User: The target is RNA polymerase-binding protein Rnk from Adhaeribacter.

Target sequence: MNTIYLTEEDYRQLVNLIQTQPKKEDLLPAYIRLRTELKRAKRVPSEAIPPEVVTMNSRVRVLEKKSGSEMEISVVFPHEADFNAGKISVLSPIGMAILGSREGEEVVWTAPYCKFIYRILEVKYQPEAAASLDFH

Starting minibinder: MEEEREEIRRALEEMKEEFLREYSGFFTKRKLEILGFMFDRFIESLMEQDEPLSIEEARRMMEEFKEWFLRYALR

Modelled complex:
């Protein structure tokens, strides 16, 4: 099981998402899974997160192994989701599988009746790394 | 039988093509291509199962997969 890393800020915002959720049966399993991932995550200060880690709002290039297809996606909070723009909710199986993982890692996510294996090829943009560059 | 499995595969491929046509104006060309690859993974996964599968069950499973995509891709 790969170690996942979250910034303290992302951790707090994700906990808040769970605590403020409306009761909807369609989303309950996703929140249970998110709680599980948060429990096992390693938390680090934003300034200490390695730039190759997928954080909230990071833009990443991924490869689906069987088809060889590539996709550029961002992991976002649910209200920002937009598949055409490549913005994937953290509550989705894809978003949850890649959040906190690193470049070069393979992640598995599931859909009804099938599984997908994605390799994280590149973290093209990480907000934490970009903020660091702004400070001289 | 092999004939039954080929009938199922064709039915699933027809359902995939119908979905992509129905939503062709909703998604970009690149995103439709990606969705097509995902449906192909689903179809191959079903065809790789050893358990007997009726065409009615296969259609129901494809509808479930489509509904899951619409829920997740649009939200």
């Amino acid at each position: 099981m790969n170690t996942i890393y979250l910034t303290e800020e992302d951790y707090r915002q994700l906990v808040n998402l769970i605590q403020t959720q409306p009761k909807k049966e369609d989303l309950l399993p996703a929140y249970i899974r998110l709680r599980t991932e948060l429990k096992r995550a390693k938390r680090v200060p934003s300034e200490a997160i390695p730039p190759e880690v997928v954080t909230m709002n990071s833009r990443v290039r991924v490869l689906e192994k069987k088809s060889g297809s590539e996709m550029e996606i961002s992991v976002v909070f649910p209200h920002e989701a937009d598949f055409n723009a490549g913005k994937i909710s953290v509550l989705s199986p894809i978003g949850m599988a890649i959040l906190g993982s690193r470049e070069g890692e393979e992640v598995v996510w599931t859909a009804p009746y099938c599984k997908f294996i994605y390799r994280i090829l590149e973290v093209k943009y990480q907000p934490e790394a970009a903020a660091s560059l702004d400070f001289h | 039988m092999e004939e039954e499995r080929e009938e199922i595969r064709r039915a699933l491929e027809e359902m995939k093509e119908e979905f992509l046509r129905e939503y062709s104006g909703f998604f970009t060309k690149r995103k439709l291509e990606i969705l097509g690859f995902m449906f192909d993974r689903f179809i191959e996964s079903l065809m790789e199962q050893d358990e007997p599968l009726s065409i009615e069950e296969a259609r129901r499973m494809m509808e479930e997969f489509k509904e899951w995509f619409l829920r997740y891709a649009l939200r």

Model: Every structure and binding outcome here is predicted rather than measured.

User: Does swapping the binder's Glu48 to Met and Ala73 to Asn tend to improve or spoil binding?

Model: It tends to spoil predicted binding, so the starting design remains the parent. Position 48, in helix 2, has no steady target contact either way. In helix 3, Asn73 rests against target Phe83, which alanine only grazed. A polar amide may suit that ring poorly, but either swap could be responsible.

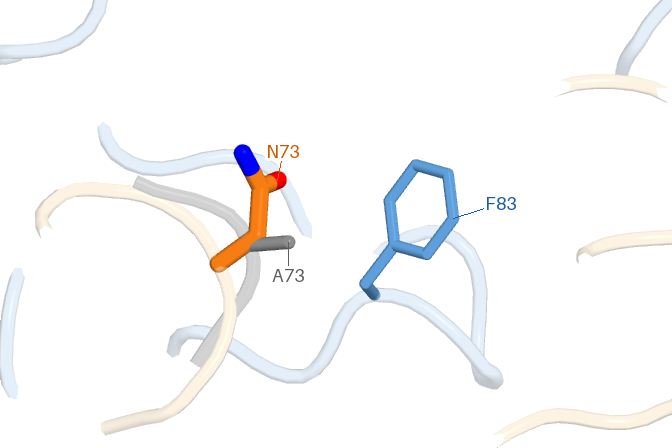
Ala73 to Asn beside target Phe83, with the old side chain gray, the new one orange and the target blue. Here and below, any dashes link polar atoms that lie close in one sampled model; only those that persist from model to model count as bonds in the text.

User: What happens to affinity with Arg30 to Lys and Met61 to Leu?

Model: Predicted affinity falls, and the parent stays. Arg30 in helix 2 hydrogen-bonds to the backbone of target Glu70, a link the shorter lysine loses. Leu61 in helix 3 still meets target Tyr113, but binder Glu64 stops packing against that ring.

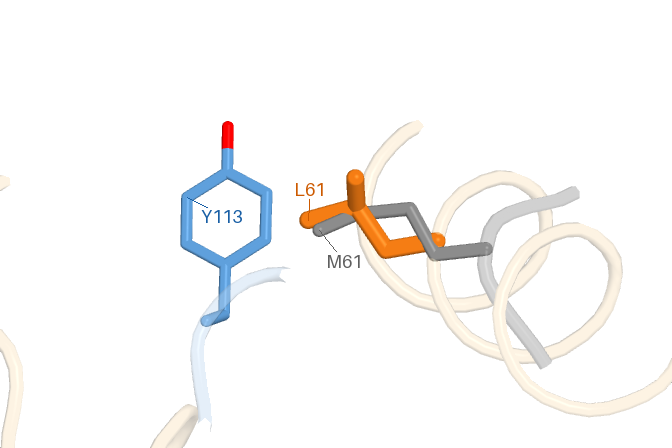
Met61 to Leu beside target Tyr113.

User: Does the binder bind better with Phe27 to Thr and Leu35 to Val?

Model: No, it is predicted to bind far worse, so neither is kept. Phe27 in a loop and Leu35 in helix 2 both lie against target Phe83. The candidate cannot be placed reliably on the target, perhaps because the smaller side chains leave that ring without its hydrophobic cover.

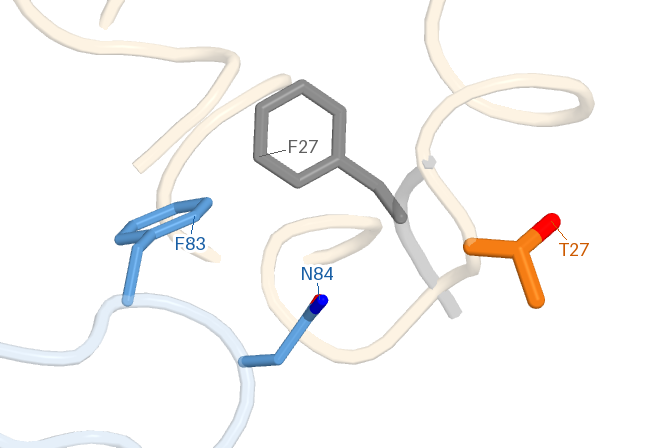
Phe27 to Thr, overlaid on the parent's pose, with target Phe83 and Asn84.

User: Tighter or looser after Ser45 to Met and Met61 to Tyr?

Model: Much looser in the prediction, and the parent stands. Ser45 in helix 2 hydrogen-bonds to the backbone of target Tyr113. Methionine touches target Cys114 and Lys115 but has no hydroxyl for that bond. Tyr61 keeps the contact with target Tyr113, so the lost bond or the added bulk may be the cost.

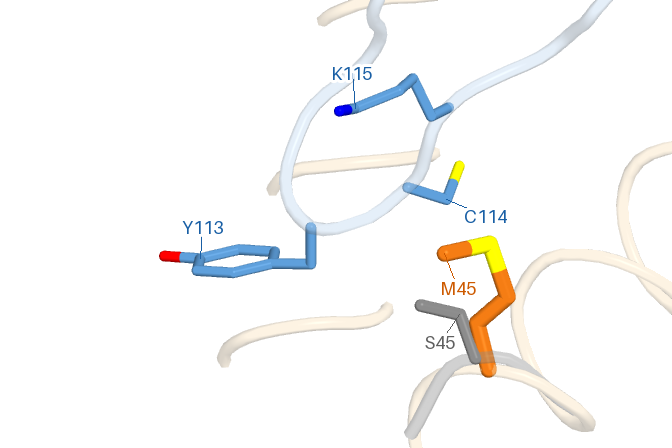
Ser45 to Met with target Tyr113, Cys114 and Lys115.

User: Does Met38 to Trp improve or spoil binding?

Model: It improves predicted binding, and this candidate becomes the parent. Met38 in helix 2 lies against target Trp109 and Phe116. Tryptophan keeps both, reaches target Phe83 and hydrogen-bonds to target Tyr118. Its broad ring probably fills this aromatic patch better while supplying a donor that methionine lacks.

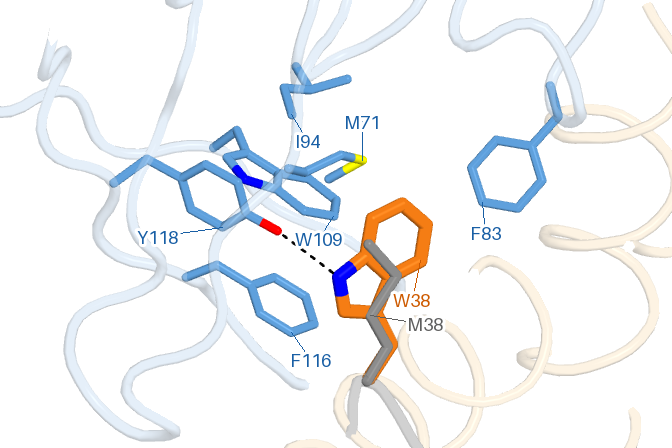
Met38 to Trp among target Met71, Phe83, Ile94, Trp109, Phe116 and Tyr118.

User: How does affinity respond to Arg60 to Leu and Arg75 to Pro?

Model: Computed affinity falls, so both are dropped. Position 60 in helix 3 loses only a glancing contact with target Tyr113. The terminal Arg75 forms a salt bridge with target Asp26, whereas proline just brushes target Ala81. Binder Lys31 also loses its hydrogen bond to the backbone of target Asn84. Those lost polar links may explain the fall.

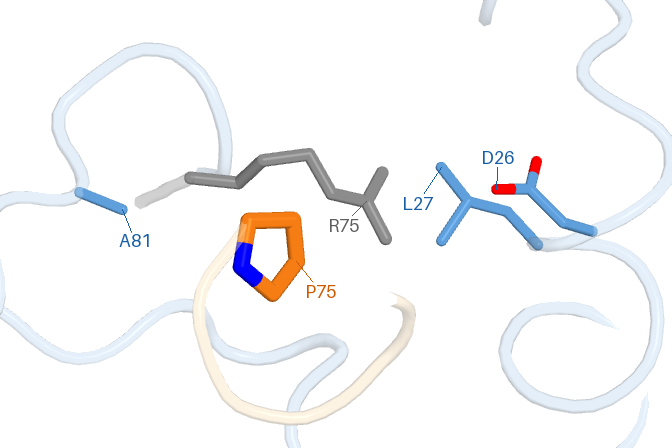
Arg75 to Pro with target Asp26, Leu27 and Ala81.

User: Is binding better with Trp68 to Phe and Ala73 to Ile?

Model: Yes, it is predicted to be better, and both helix 3 swaps join the parent. Phe68 keeps target Pro93, Ala111 and Pro112 but gives up Trp109. Where alanine hardly reached target Phe83, Ile73 nestles against it and against target Ile94 and Trp109. Binder Phe69 now meets Trp109 too. Fuller hydrophobic packing plausibly helps, though neither swap can be credited alone.

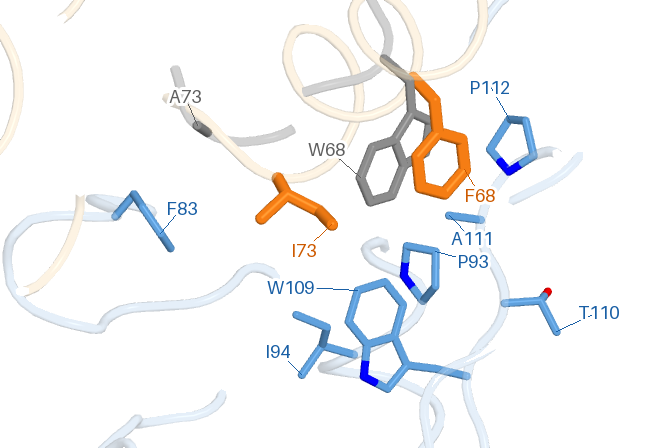
Trp68 to Phe and Ala73 to Ile with target Phe83, Pro93, Ile94 and Trp109 through Pro112.

User: Tighter or looser after Lys31 to Gln?

Model: Looser, as modelled, so Lys31 stays in helix 2. Both side chains lie against target Phe83 and Asn84, but the hydrogen bond moves from the backbone of Asn84 to that of Phe83. Binder Ile73 also loses Phe83, suggesting disturbed packing around that ring.

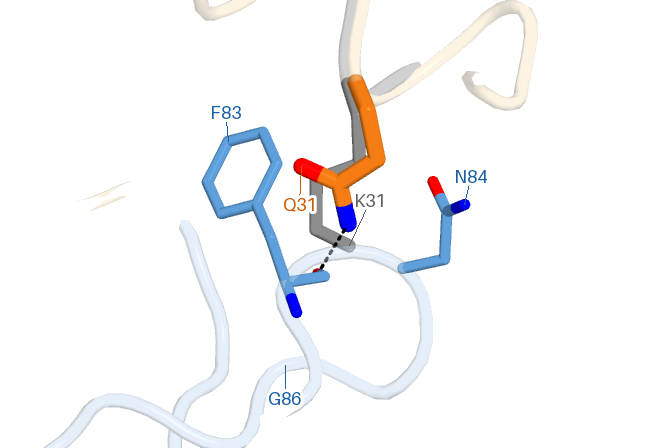
Lys31 to Gln with target Phe83, Asn84 and Gly86.

User: Do Lys31 to Glu and Leu74 to Asn tend to help or harm binding?

Model: They harm predicted binding badly and are discarded. In the parent, Lys31 and the loop residue Leu74 both touch target Phe83, and Lys31 bonds to the backbone of target Asn84. No dependable bound arrangement emerges for the candidate. Glutamate cannot donate that bond and asparagine is a poor hydrophobic partner, so both may contribute.

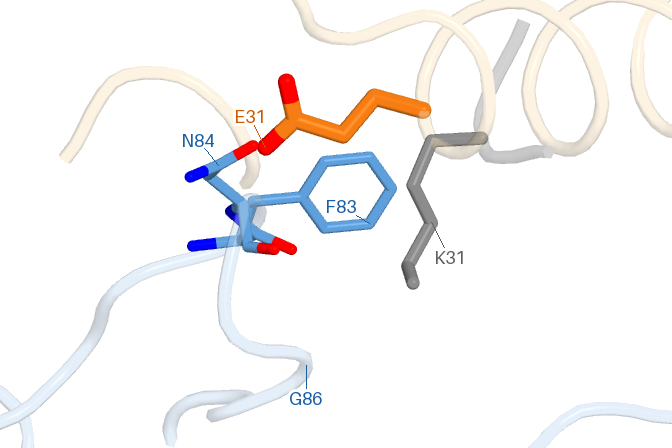
Lys31 to Glu with target Phe83, Asn84 and Gly86.

User: What happens to affinity with Phe26 to Tyr and Phe37 to Tyr?

Model: Predicted affinity holds steady, and the parent is unchanged. Position 26 in helix 1 still bonds to target Asn84 through its own backbone, and position 37 in helix 2 still rests on target Ser67 and Ser69. The hydroxyls appear to add little.

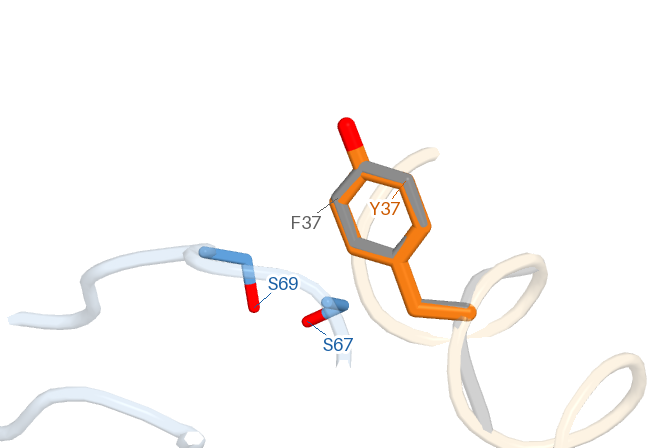
Phe37 to Tyr beside target Ser67 and Ser69.

User: Does it bind better with Phe65 to Tyr and Phe69 to His?

Model: No, about the same in the prediction, so neither helix 3 swap is adopted. Tyr65 keeps target Ala111 and Cys114 and adds Pro112. His69 only skims target Trp109, where phenylalanine met both Trp109 and Ala111. The gain and loss may cancel.

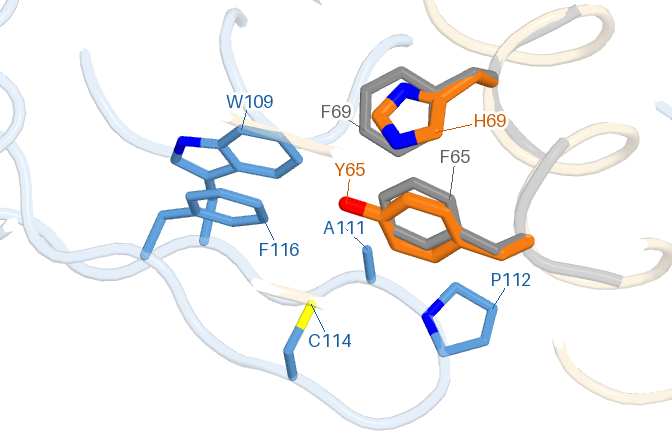
Phe65 to Tyr and Phe69 to His with target Trp109, Ala111, Pro112, Cys114 and Phe116.

User: Tighter or looser after Gly25 to Pro and Phe42 to Met?

Model: Neither, really, as computed, and the parent stays. Position 25 in helix 1 has no lasting target contact either way. In helix 2, Met42 trades phenylalanine's packing against target Tyr113 for light touches there and nearby, and binder Phe65 loses target Cys114. The contacts don't explain why this costs so little.

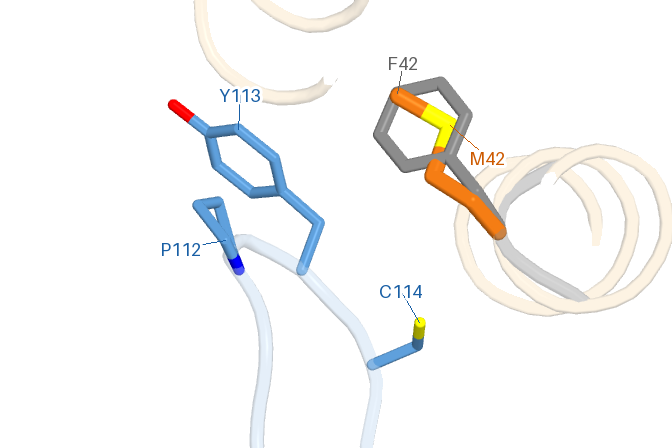
Phe42 to Met with target Pro112, Tyr113 and Cys114.

User: Do Lys31 to Ser and Leu74 to Trp improve or spoil binding?

Model: They seem to do neither in the prediction and are not kept. Ser31 still touches target Phe83 and hydrogen-bonds to target Asn84, while Trp74 has less contact with Phe83 than leucine did. Keeping a bond to Asn84 may distinguish serine from glutamine, though the second swap clouds the comparison.

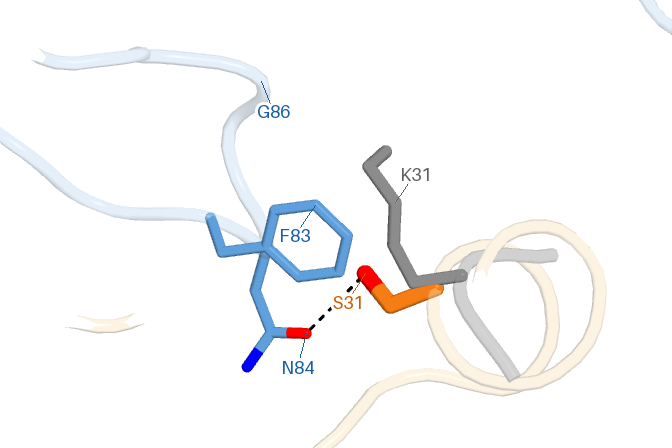
Lys31 to Ser with target Phe83, Asn84 and Gly86.

User: What do Phe26 to Lys and Phe37 to Ala do to affinity?

Model: Predicted affinity rises, making this candidate the parent. Lys26 loses the backbone bond to target Asn84, and Ala37 leaves target Ser67 and only grazes Ser69. However, binder Arg41 gains contact with target Cys114 and a hydrogen bond to the backbone of target Lys115, while binder Phe65 loses Cys114. Less bulk may let helix 2 settle differently, but the swapped residues' own contacts don't explain the gain.

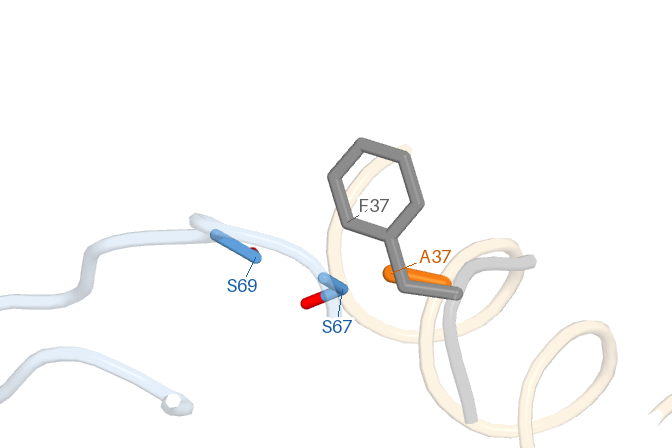
Phe37 to Ala beside target Ser67 and Ser69.

User: Is binding better with Ile73 to Leu and Leu74 to His?

Model: No, it is modelled as worse, so the parent holds. Leu73 keeps target Phe83 but misses Ile94 and Trp109, and His74 lets go of Phe83. Binder Arg41 also loses its salt bridge with target Glu64. Shape at 73 and hydrophobicity at 74 may both matter.

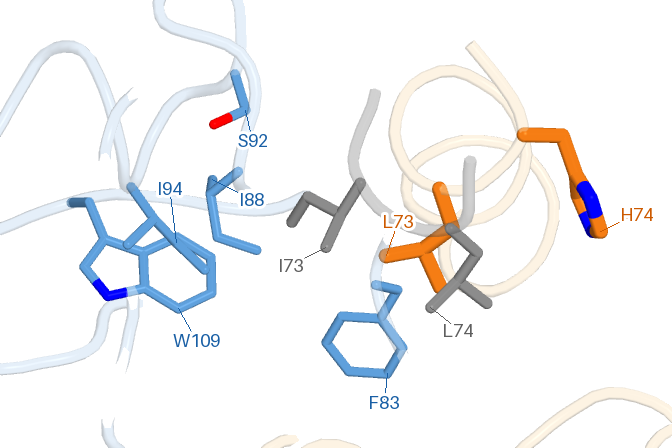
Ile73 to Leu and Leu74 to His with target Phe83, Ile88, Ser92, Ile94 and Trp109.

User: Tighter or looser after Thr28 to Leu?

Model: Neither, by prediction, so Thr28 stays. This loop position bonds to target Asn84 through its backbone, which either residue can do. Leucine adds packing against Asn84, while helix 3 gains and loses contacts around target Trp109, with no apparent net benefit.

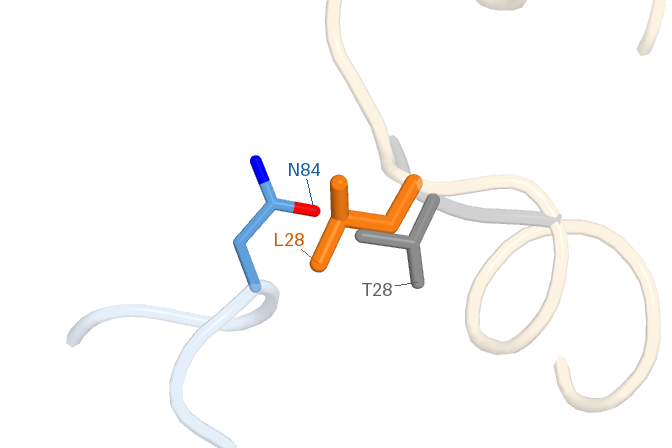
Thr28 to Leu beside target Asn84.

User: Which design is best overall?

Model: The one carrying Phe26 to Lys, Phe37 to Ala, Met38 to Trp, Trp68 to Phe and Ala73 to Ile. It is predicted to bind far better than the start, with a confidently modelled interface.

Its sequence: MEEEREEIRRALEEMKEEFLREYSGKFTKRKLEILGAWFDRFIESLMEQDEPLSIEEARRMMEEFKEFFLRYILR

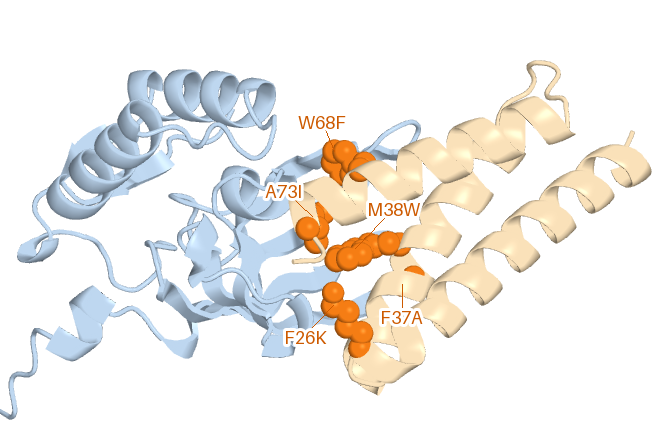
The final complex, with the target pale blue, the binder pale orange and side chains that differ from the start as orange spheres.

User: What does this target want from a binder?

Model: The predictions favor hydrophobic cover over target Phe83, Ile94 and Trp109. On the binder, tryptophan at 38 has the clearest support, joined by Phe27, Ile73 and a nonpolar residue at 74. Aromatics at binder positions 65 and 68 cover target Ala111, and binder Met61 lies against target Tyr113.

Around that patch, they favor hydrogen-bond donors on the binder: Arg30 for target Glu70, lysine or perhaps serine at 31 for target Asn84, Ser45 for target Tyr113, and Arg41 for target Glu64 and Lys115. Binder positions 26 and 37 need no aromatic ring.

They disfavor glutamine at binder position 31. On the weaker evidence of paired swaps, they also disfavor glutamate there, shrinking 27 and 35, enlarging 45 and 61, placing polar residues at 73 or 74, and replacing Arg75 with proline.